Mutating an antibody against the ferric uptake regulation protein

The surface this antibody covers on the bacterial ferric uptake regulation protein consists of one face of a helix, the loop leading into it, and the edges of neighboring helices. It mixes aromatic side chains with charged and polar groups. All structures and binding outcomes described here come from computation, and none from experiment.

Target sequence: MLNENSYEEIIDELRKIVKQKGLKYTEQREIVLSILLHAKEHLTAEEIYNQIKKDYPTSNVGIATVYRALSFLEEVDLITSITFGTEGKKYESNSKSHHDHLICTQCARIIEFIDEEIEKRQEKIAKNNKFKITSHTMQLYGVCENCQK

Starting antibody variable domains: VH: DVQLQESGPSLVKPSQTLSLTCSVTGDIDEYDDYSWIRKFPGNRLEYMGFVLSGGLTIYNPSLKSRISITRDTSKNQYYLDLNSVTTEDTATYYCANNELKYWGQGTLVTVSA VL: DIVLTQSPATLSVTPGNSVSLSCRASQSIDHYLHWYQQKSHESPRLLIKYASELESGIPSRFSGSGSGTDFTLSINSVETEDFGMYFCQQSDSLPLTFGGGTKLEIK

Antibody residues are marked HC for heavy chain or LC for light chain and are numbered sequentially along each chain. Unmarked residues belong to the target. At the start, the HC lies along the helix bearing Tyr67, Arg68, Ser71 and Glu75, while the LC covers the loop from Ser59 to Gly62, along with Ile63, Tyr49 and Lys53. Each design is made from the running best and compared with it, beginning with the starting antibody.

The first design changes LC Asp92 to Met and LC Leu94 to Val, both in CDR-L3. The aspartate hydrogen bonds to and packs against Tyr49 and forms a salt bridge with Lys53, while the leucine rests on Ile63 and Tyr67. Predicted binding is greatly reduced, and no reliable pose emerges. Methionine cannot form the salt bridge and valine has a shorter reach, so either could be responsible.

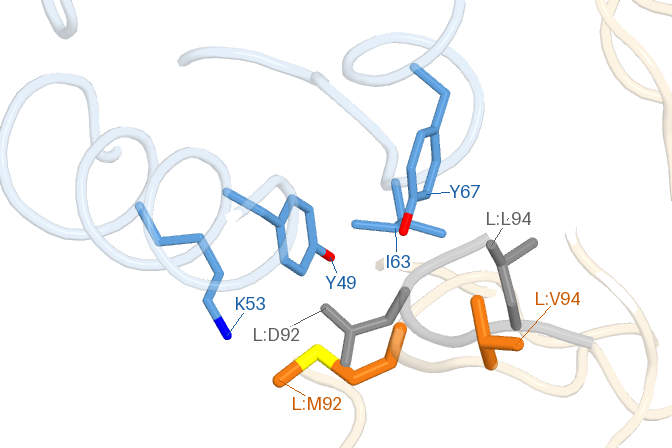
LC Asp92 to Met and LC Leu94 to Val near Tyr49, Lys53, Ile63 and Tyr67, with old side chains in gray, new ones in orange and target residues in blue. Each close-up shows one of several predicted models, with close polar atoms joined by dashes; a bond that most other predictions lack is treated as absent in the text.

Next come HC Leu52 to Thr and LC Ser93 to Ala. The leucine, in CDR-H2, packs against Tyr67, Arg68 and Ser71, whereas the serine only grazes Ile63. The pair is predicted to stabilize the complex and becomes the running best. HC Thr52 keeps the Tyr67 contact and hydrogen bonds to Ser71, and LC Ala93 remains peripheral. Threonine's methyl and hydroxyl plausibly suit this partly polar spot, though neither mutation is tested alone.

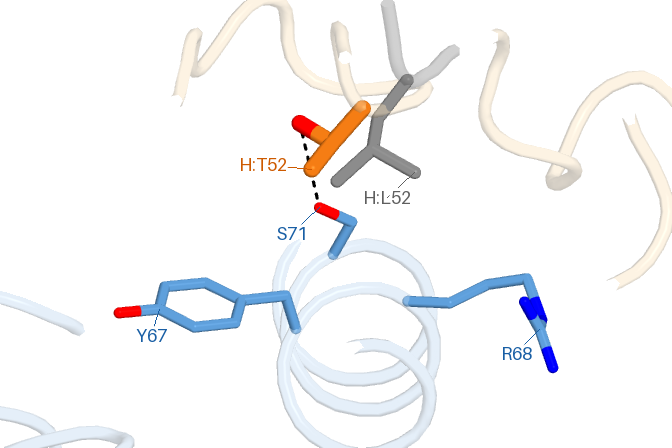
HC Leu52 to Thr, with Tyr67, Arg68 and Ser71.

HC Asp33 to Tyr, in CDR-H1, replaces a residue that packs against Arg68 and forms a salt bridge with it. Predicted binding is essentially unchanged, so the running best stays. The ring lies against Ala64 and Arg68. Meanwhile Arg68 gains contacts with HC Asp29 and HC Asn98 and loses those with HC Glu99, an exchange that may roughly balance out.

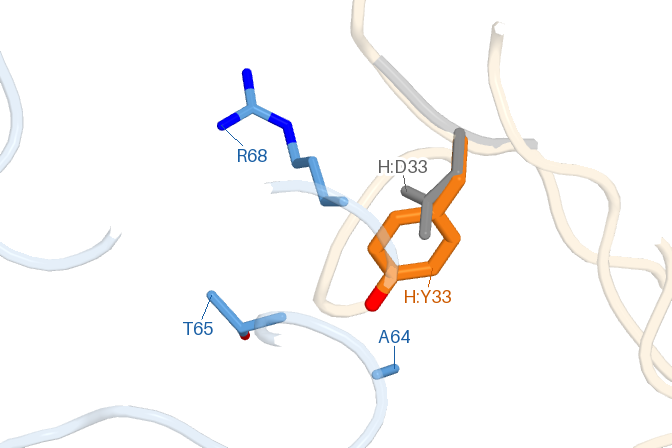
HC Asp33 to Tyr, with Ala64, Thr65 and Arg68.

Another design combines HC Ser53 to Tyr with LC Ser91 to Trp. The HC serine hydrogen bonds to Glu75, and the LC serine makes a backbone-to-backbone hydrogen bond with Ile63. It ranks worse. HC Tyr53 packs against Glu75 without the hydrogen bond. LC Trp91 keeps the backbone bond and adds contact with Ala64, but LC Tyr32 loses its packing on Val61. The added bulk apparently fails to repay these losses, although the cost cannot be assigned to either mutation.

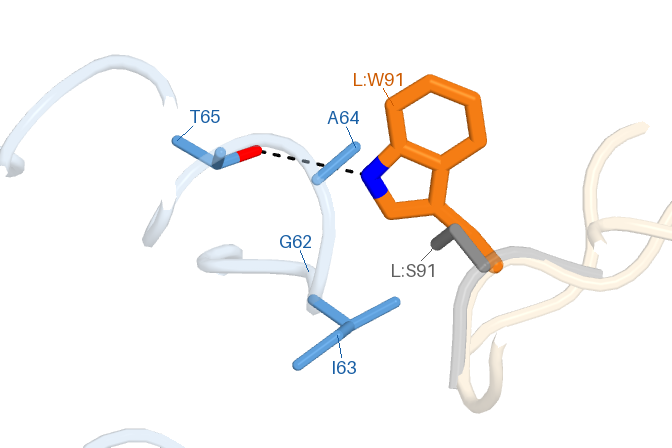
LC Ser91 to Trp, with Gly62, Ile63, Ala64 and Thr65.

In CDR-H3, HC Glu99 packs against Thr65 and Arg68, hydrogen bonding to the former and forming a salt bridge with the latter. Changing HC Glu99 to Tyr is predicted to destabilize the complex severely. Tyrosine preserves the Thr65 contacts but not those with Arg68, which also loses its salt bridge to HC Asp33. Leaving the arginine without these acidic partners is the likely cost.

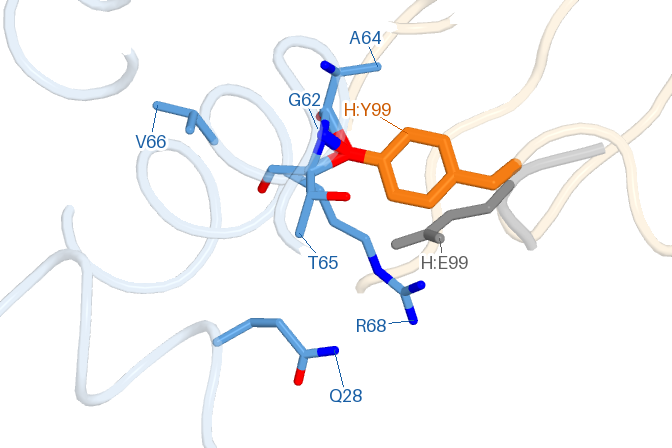
HC Glu99 to Tyr, with Gln28, Thr65, Arg68 and nearby target residues.

HC Asp32 to Lys is then paired with HC Ile58 to Leu. At this stage the aspartate makes only slight contact with Arg68, and the isoleucine packs against Tyr67. The design ranks far worse and cannot be placed reliably on the target. A positive charge near Arg68 is a reasonable suspect, but the change of shape against Tyr67 could also contribute.

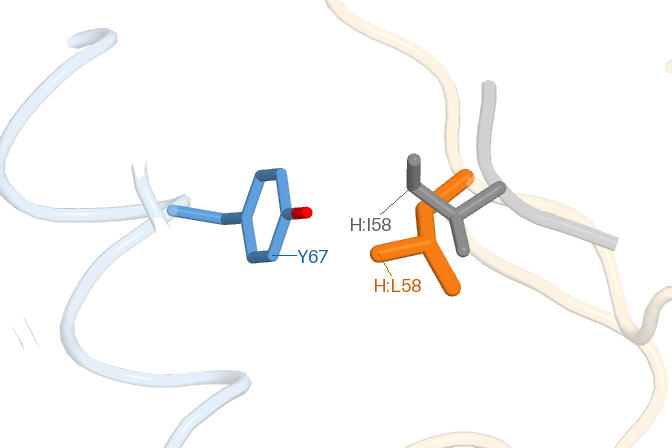
HC Ile58 to Leu, with Tyr67.

HC Leu56 to Gln alters another CDR-H2 residue that rests on Tyr67. Predicted binding is improved, and the mutation joins the running best. Glutamine still packs against Tyr67 and adds a hydrogen bond to Tyr91, on a target strand. Its methylene groups seem to do the leucine's job while its amide reaches a partner that leucine cannot use.

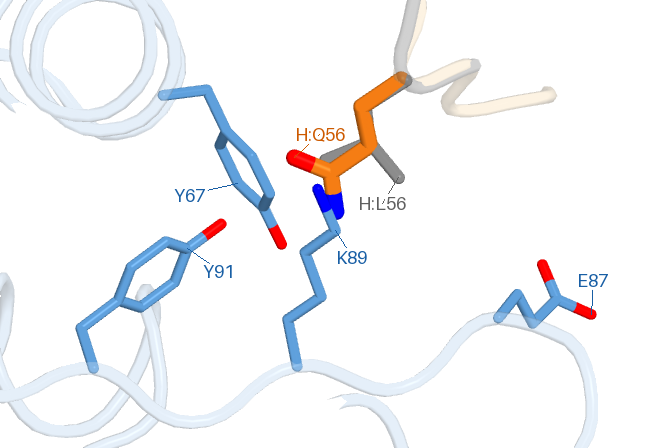
HC Leu56 to Gln, with Tyr67, Glu87, Lys89 and Tyr91.

The following design makes the mutations HC Asn98 to Trp and LC Tyr50 to Asn. The asparagine brushes Arg68, while the tyrosine, in CDR-L2, packs against Asn60 and hydrogen bonds to its backbone. The result ranks far worse, with no trustworthy pose. Tryptophan may crowd the interface, or the shorter residue at LC position 50 may fail to hold the loop.

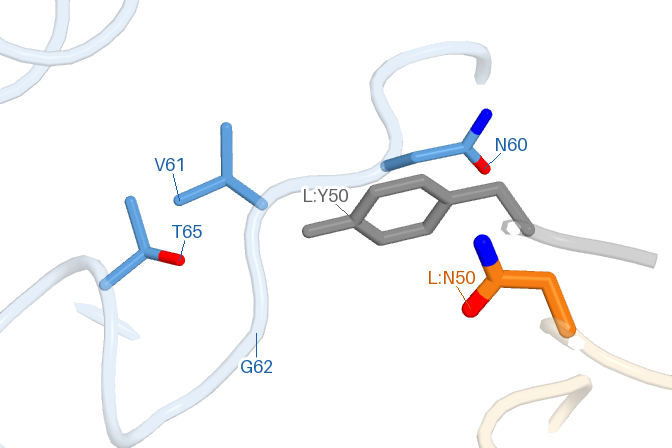
LC Tyr50 to Asn, with Asn60, Val61, Gly62 and Thr65.

In the running best, HC Asp32 now forms a salt bridge with Arg68. HC Asp32 to Asn, which removes the charge but keeps nearly the same shape, is predicted to destabilize the complex. The asparagine hardly contacts Arg68, and HC Glu99 and LC Tyr32 each lose some packing. New salt bridges from HC Asp29 to Arg29 and from LC Asp30 to Lys53 do not appear to compensate. This suggests that the negative charge itself matters here.

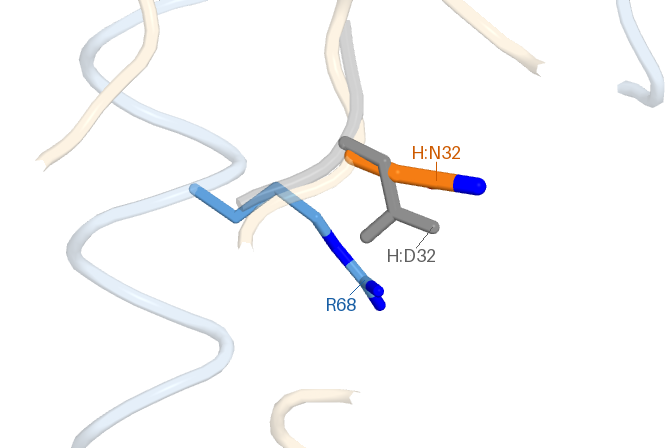
HC Asp32 to Asn, with Arg68.

LC Leu94 to Arg replaces the side chain lying against Ile63 and Tyr67. Predicted binding is sharply reduced, and the model finds no dependable pose. A long, charged residue is probably a poor match for this hydrophobic patch.

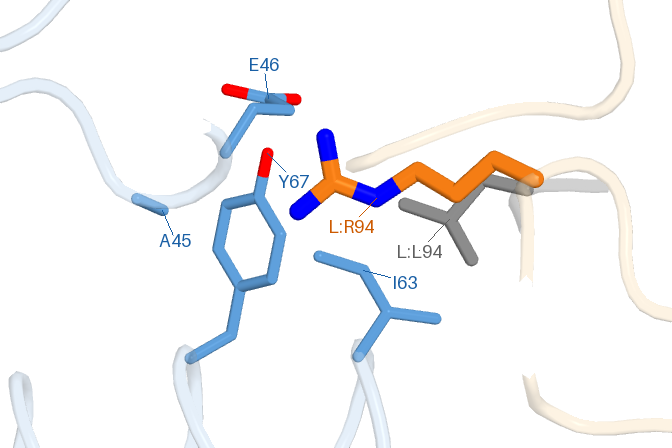
LC Leu94 to Arg, laid onto the earlier design's pose, with Ala45, Glu46, Ile63 and Tyr67.

LC Tyr50 to Ser returns to the residue that packs against Asn60 and bonds to its backbone. This design ranks worse. Serine scarcely reaches Asn60, and LC Tyr32 gains contacts with Asn60 and the Val61 backbone while losing Lys53. The neighboring ring seems to make up only part of the loss.

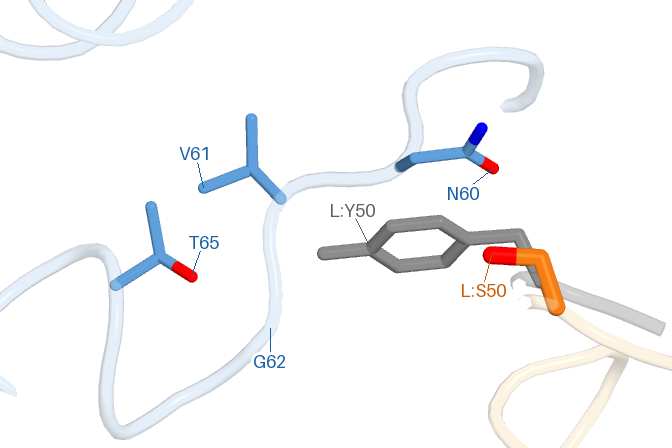
LC Tyr50 to Ser, with Asn60, Val61, Gly62 and Thr65.

LC Tyr50 to Lys puts a long, flexible side chain in place of the same Asn60 contacts. Here the predicted destabilization is large. Lysine packs against Asn60 but makes no backbone hydrogen bond, and HC Glu99 loses its packing on Arg68. Both serine and lysine lack the ring and its bond, and lysine's charge may add a further penalty on this fairly basic surface.

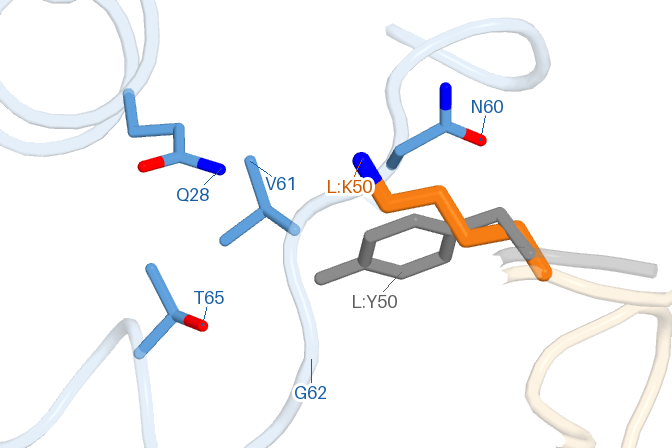
LC Tyr50 to Lys, with Gln28, Asn60, Val61, Gly62 and Thr65.

In CDR-L1, LC Tyr32 to Phe removes the hydroxyl from a residue packed against Tyr49, Lys53, Val61 and Gly62. The design ranks about the same and is not carried forward. Phenylalanine keeps all these contacts except Lys53, so the hydroxyl appears to contribute little.

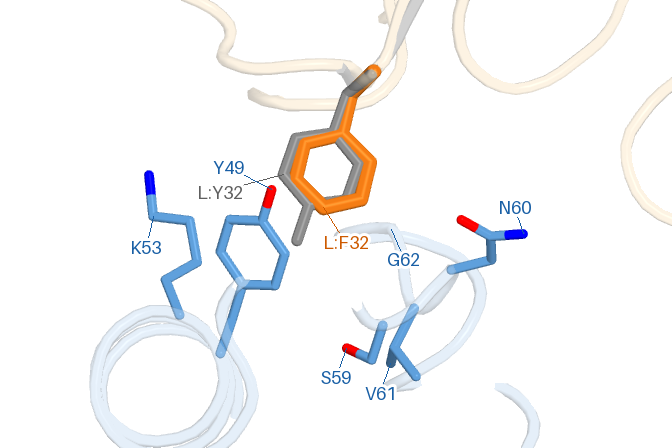
LC Tyr32 to Phe, with Tyr49, Lys53 and the loop from Ser59 to Gly62.

HC Tyr31 to Leu is combined with LC Asp92 to Glu. The tyrosine hydrogen bonds to Lys21 and packs against Lys21, Leu23, Phe72 and Glu75, and the aspartate engages Tyr49 and Lys53. Predicted binding is greatly reduced, leaving no credible pose. Leucine lacks both the ring and the hydroxyl, which makes it the more drastic change, but the longer acid may share the blame.

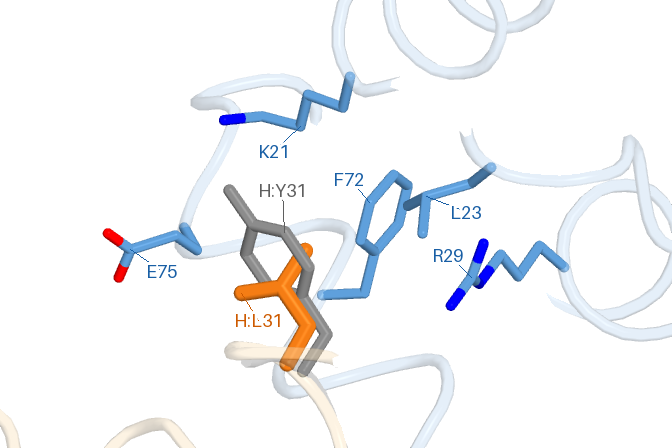
HC Tyr31 to Leu, with Lys21, Leu23, Arg29, Phe72 and Glu75.

HC Asp33 to Ser changes a residue that, in the running best, packs against Arg68 but no longer forms a salt bridge with it. The design ranks better and becomes the new running best. Serine makes little contact with Arg68. Elsewhere HC Asn98 gains a hydrogen bond to Thr65 and HC Thr52 packs against Ser71, while HC Glu99 loses its packing on Arg68. Since tyrosine was also tolerated, this charge seems dispensable. A small residue may let its neighbors settle, though the contacts do not fully explain the gain.

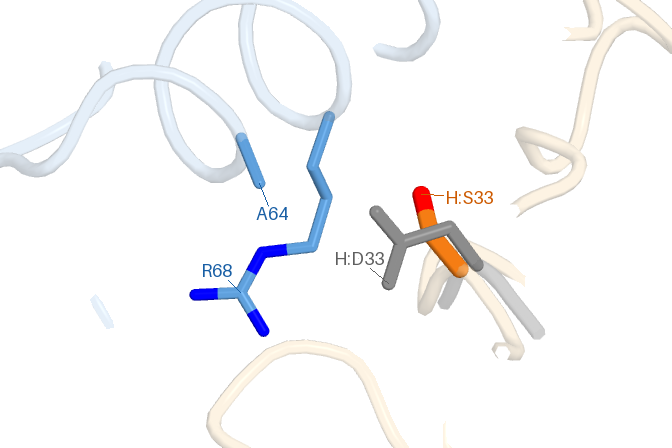
HC Asp33 to Ser, with Ala64 and Arg68.

HC Ser53 to Asp is tried together with LC Asp92 to Glu. The serine now hydrogen bonds to Ser71 and Glu75, and the aspartate still holds Tyr49 and Lys53. The pair is predicted to destabilize the complex. HC Asp53 puts a negative charge close to Glu75, and the backbone of HC Gly54 loses its bond to that residue. LC Glu92 keeps the salt bridge and packing, with its hydrogen bond to Tyr49 now involving backbone. Repulsion at Glu75 is the likelier cause, though it is not isolated.

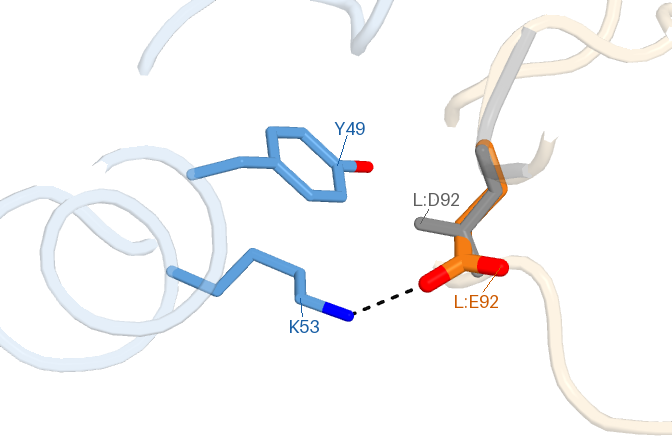
LC Asp92 to Glu, with Tyr49 and Lys53.

LC Tyr32 to Val removes the whole ring that lies against Tyr49, Lys53, Val61 and Gly62. Predicted binding is about the same, and the running best is retained. Valine only skims Tyr49, Val61 and Gly62, but LC Tyr50 now packs against Val61, and several HC contacts rearrange. The neighboring tyrosine may compensate, a reminder that a residue with many contacts need not be essential.

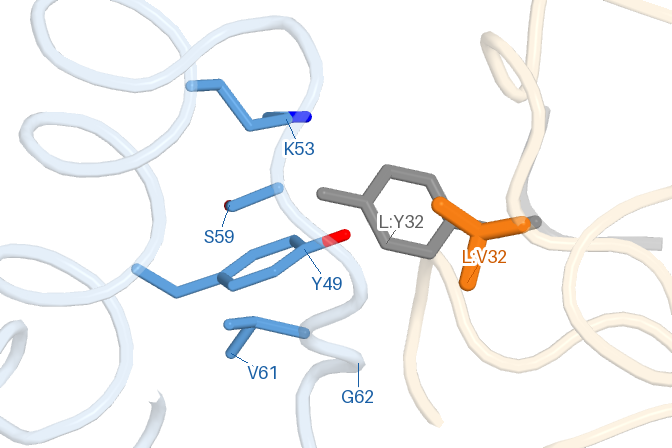
LC Tyr32 to Val, with Tyr49, Lys53, Ser59, Val61 and Gly62.

The best design overall carries HC Asp33 to Ser, HC Leu52 to Thr, HC Leu56 to Gln and LC Ser93 to Ala. It ranks far better than the starting antibody, and its interface is predicted with confidence.

Final sequences: VH: DVQLQESGPSLVKPSQTLSLTCSVTGDIDEYDSYSWIRKFPGNRLEYMGFVTSGGQTIYNPSLKSRISITRDTSKNQYYLDLNSVTTEDTATYYCANNELKYWGQGTLVTVSA VL: DIVLTQSPATLSVTPGNSVSLSCRASQSIDHYLHWYQQKSHESPRLLIKYASELESGIPSRFSGSGSGTDFTLSINSVETEDFGMYFCQQSDALPLTFGGGTKLEIK

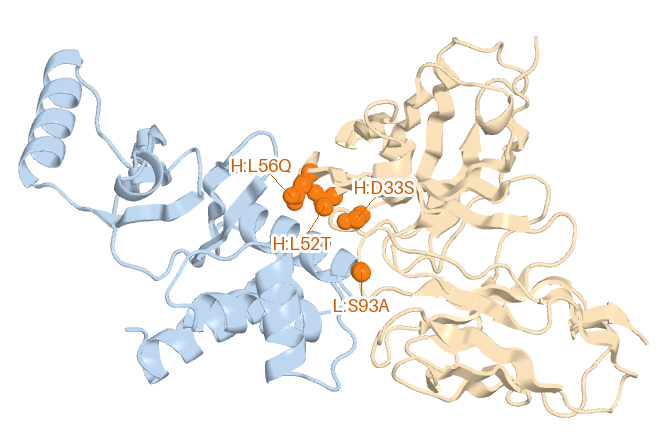
The whole final complex, with the target in pale blue, the antibody in pale orange and the side chains that differ from the start as orange spheres.

The predictions favor a binder that meets Arg68 with acids at HC positions 32 and 99, while HC position 33 does best with a small, neutral serine. Around Tyr67 they favor packing with a polar group where a partner is within reach, as with HC Gln56 and Tyr91, and probably HC Thr52 and Ser71. On the light chain, they favor tyrosine at position 50 against Asn60 and leucine at position 94 against Ile63 and Tyr67. LC position 32 is more forgiving, accepting phenylalanine or valine.

The best design also keeps HC Tyr31 against Lys21, Leu23 and Phe72, HC Ser53 bonded to Ser71 and Glu75, and LC Asp92 beside Tyr49 and Lys53. The case for these is less direct, because they were changed only in pairs. The predictions argue against removing the acids at HC positions 32 and 99, placing a positive charge at LC position 50 or 94 and, more tentatively, putting an acid next to Glu75.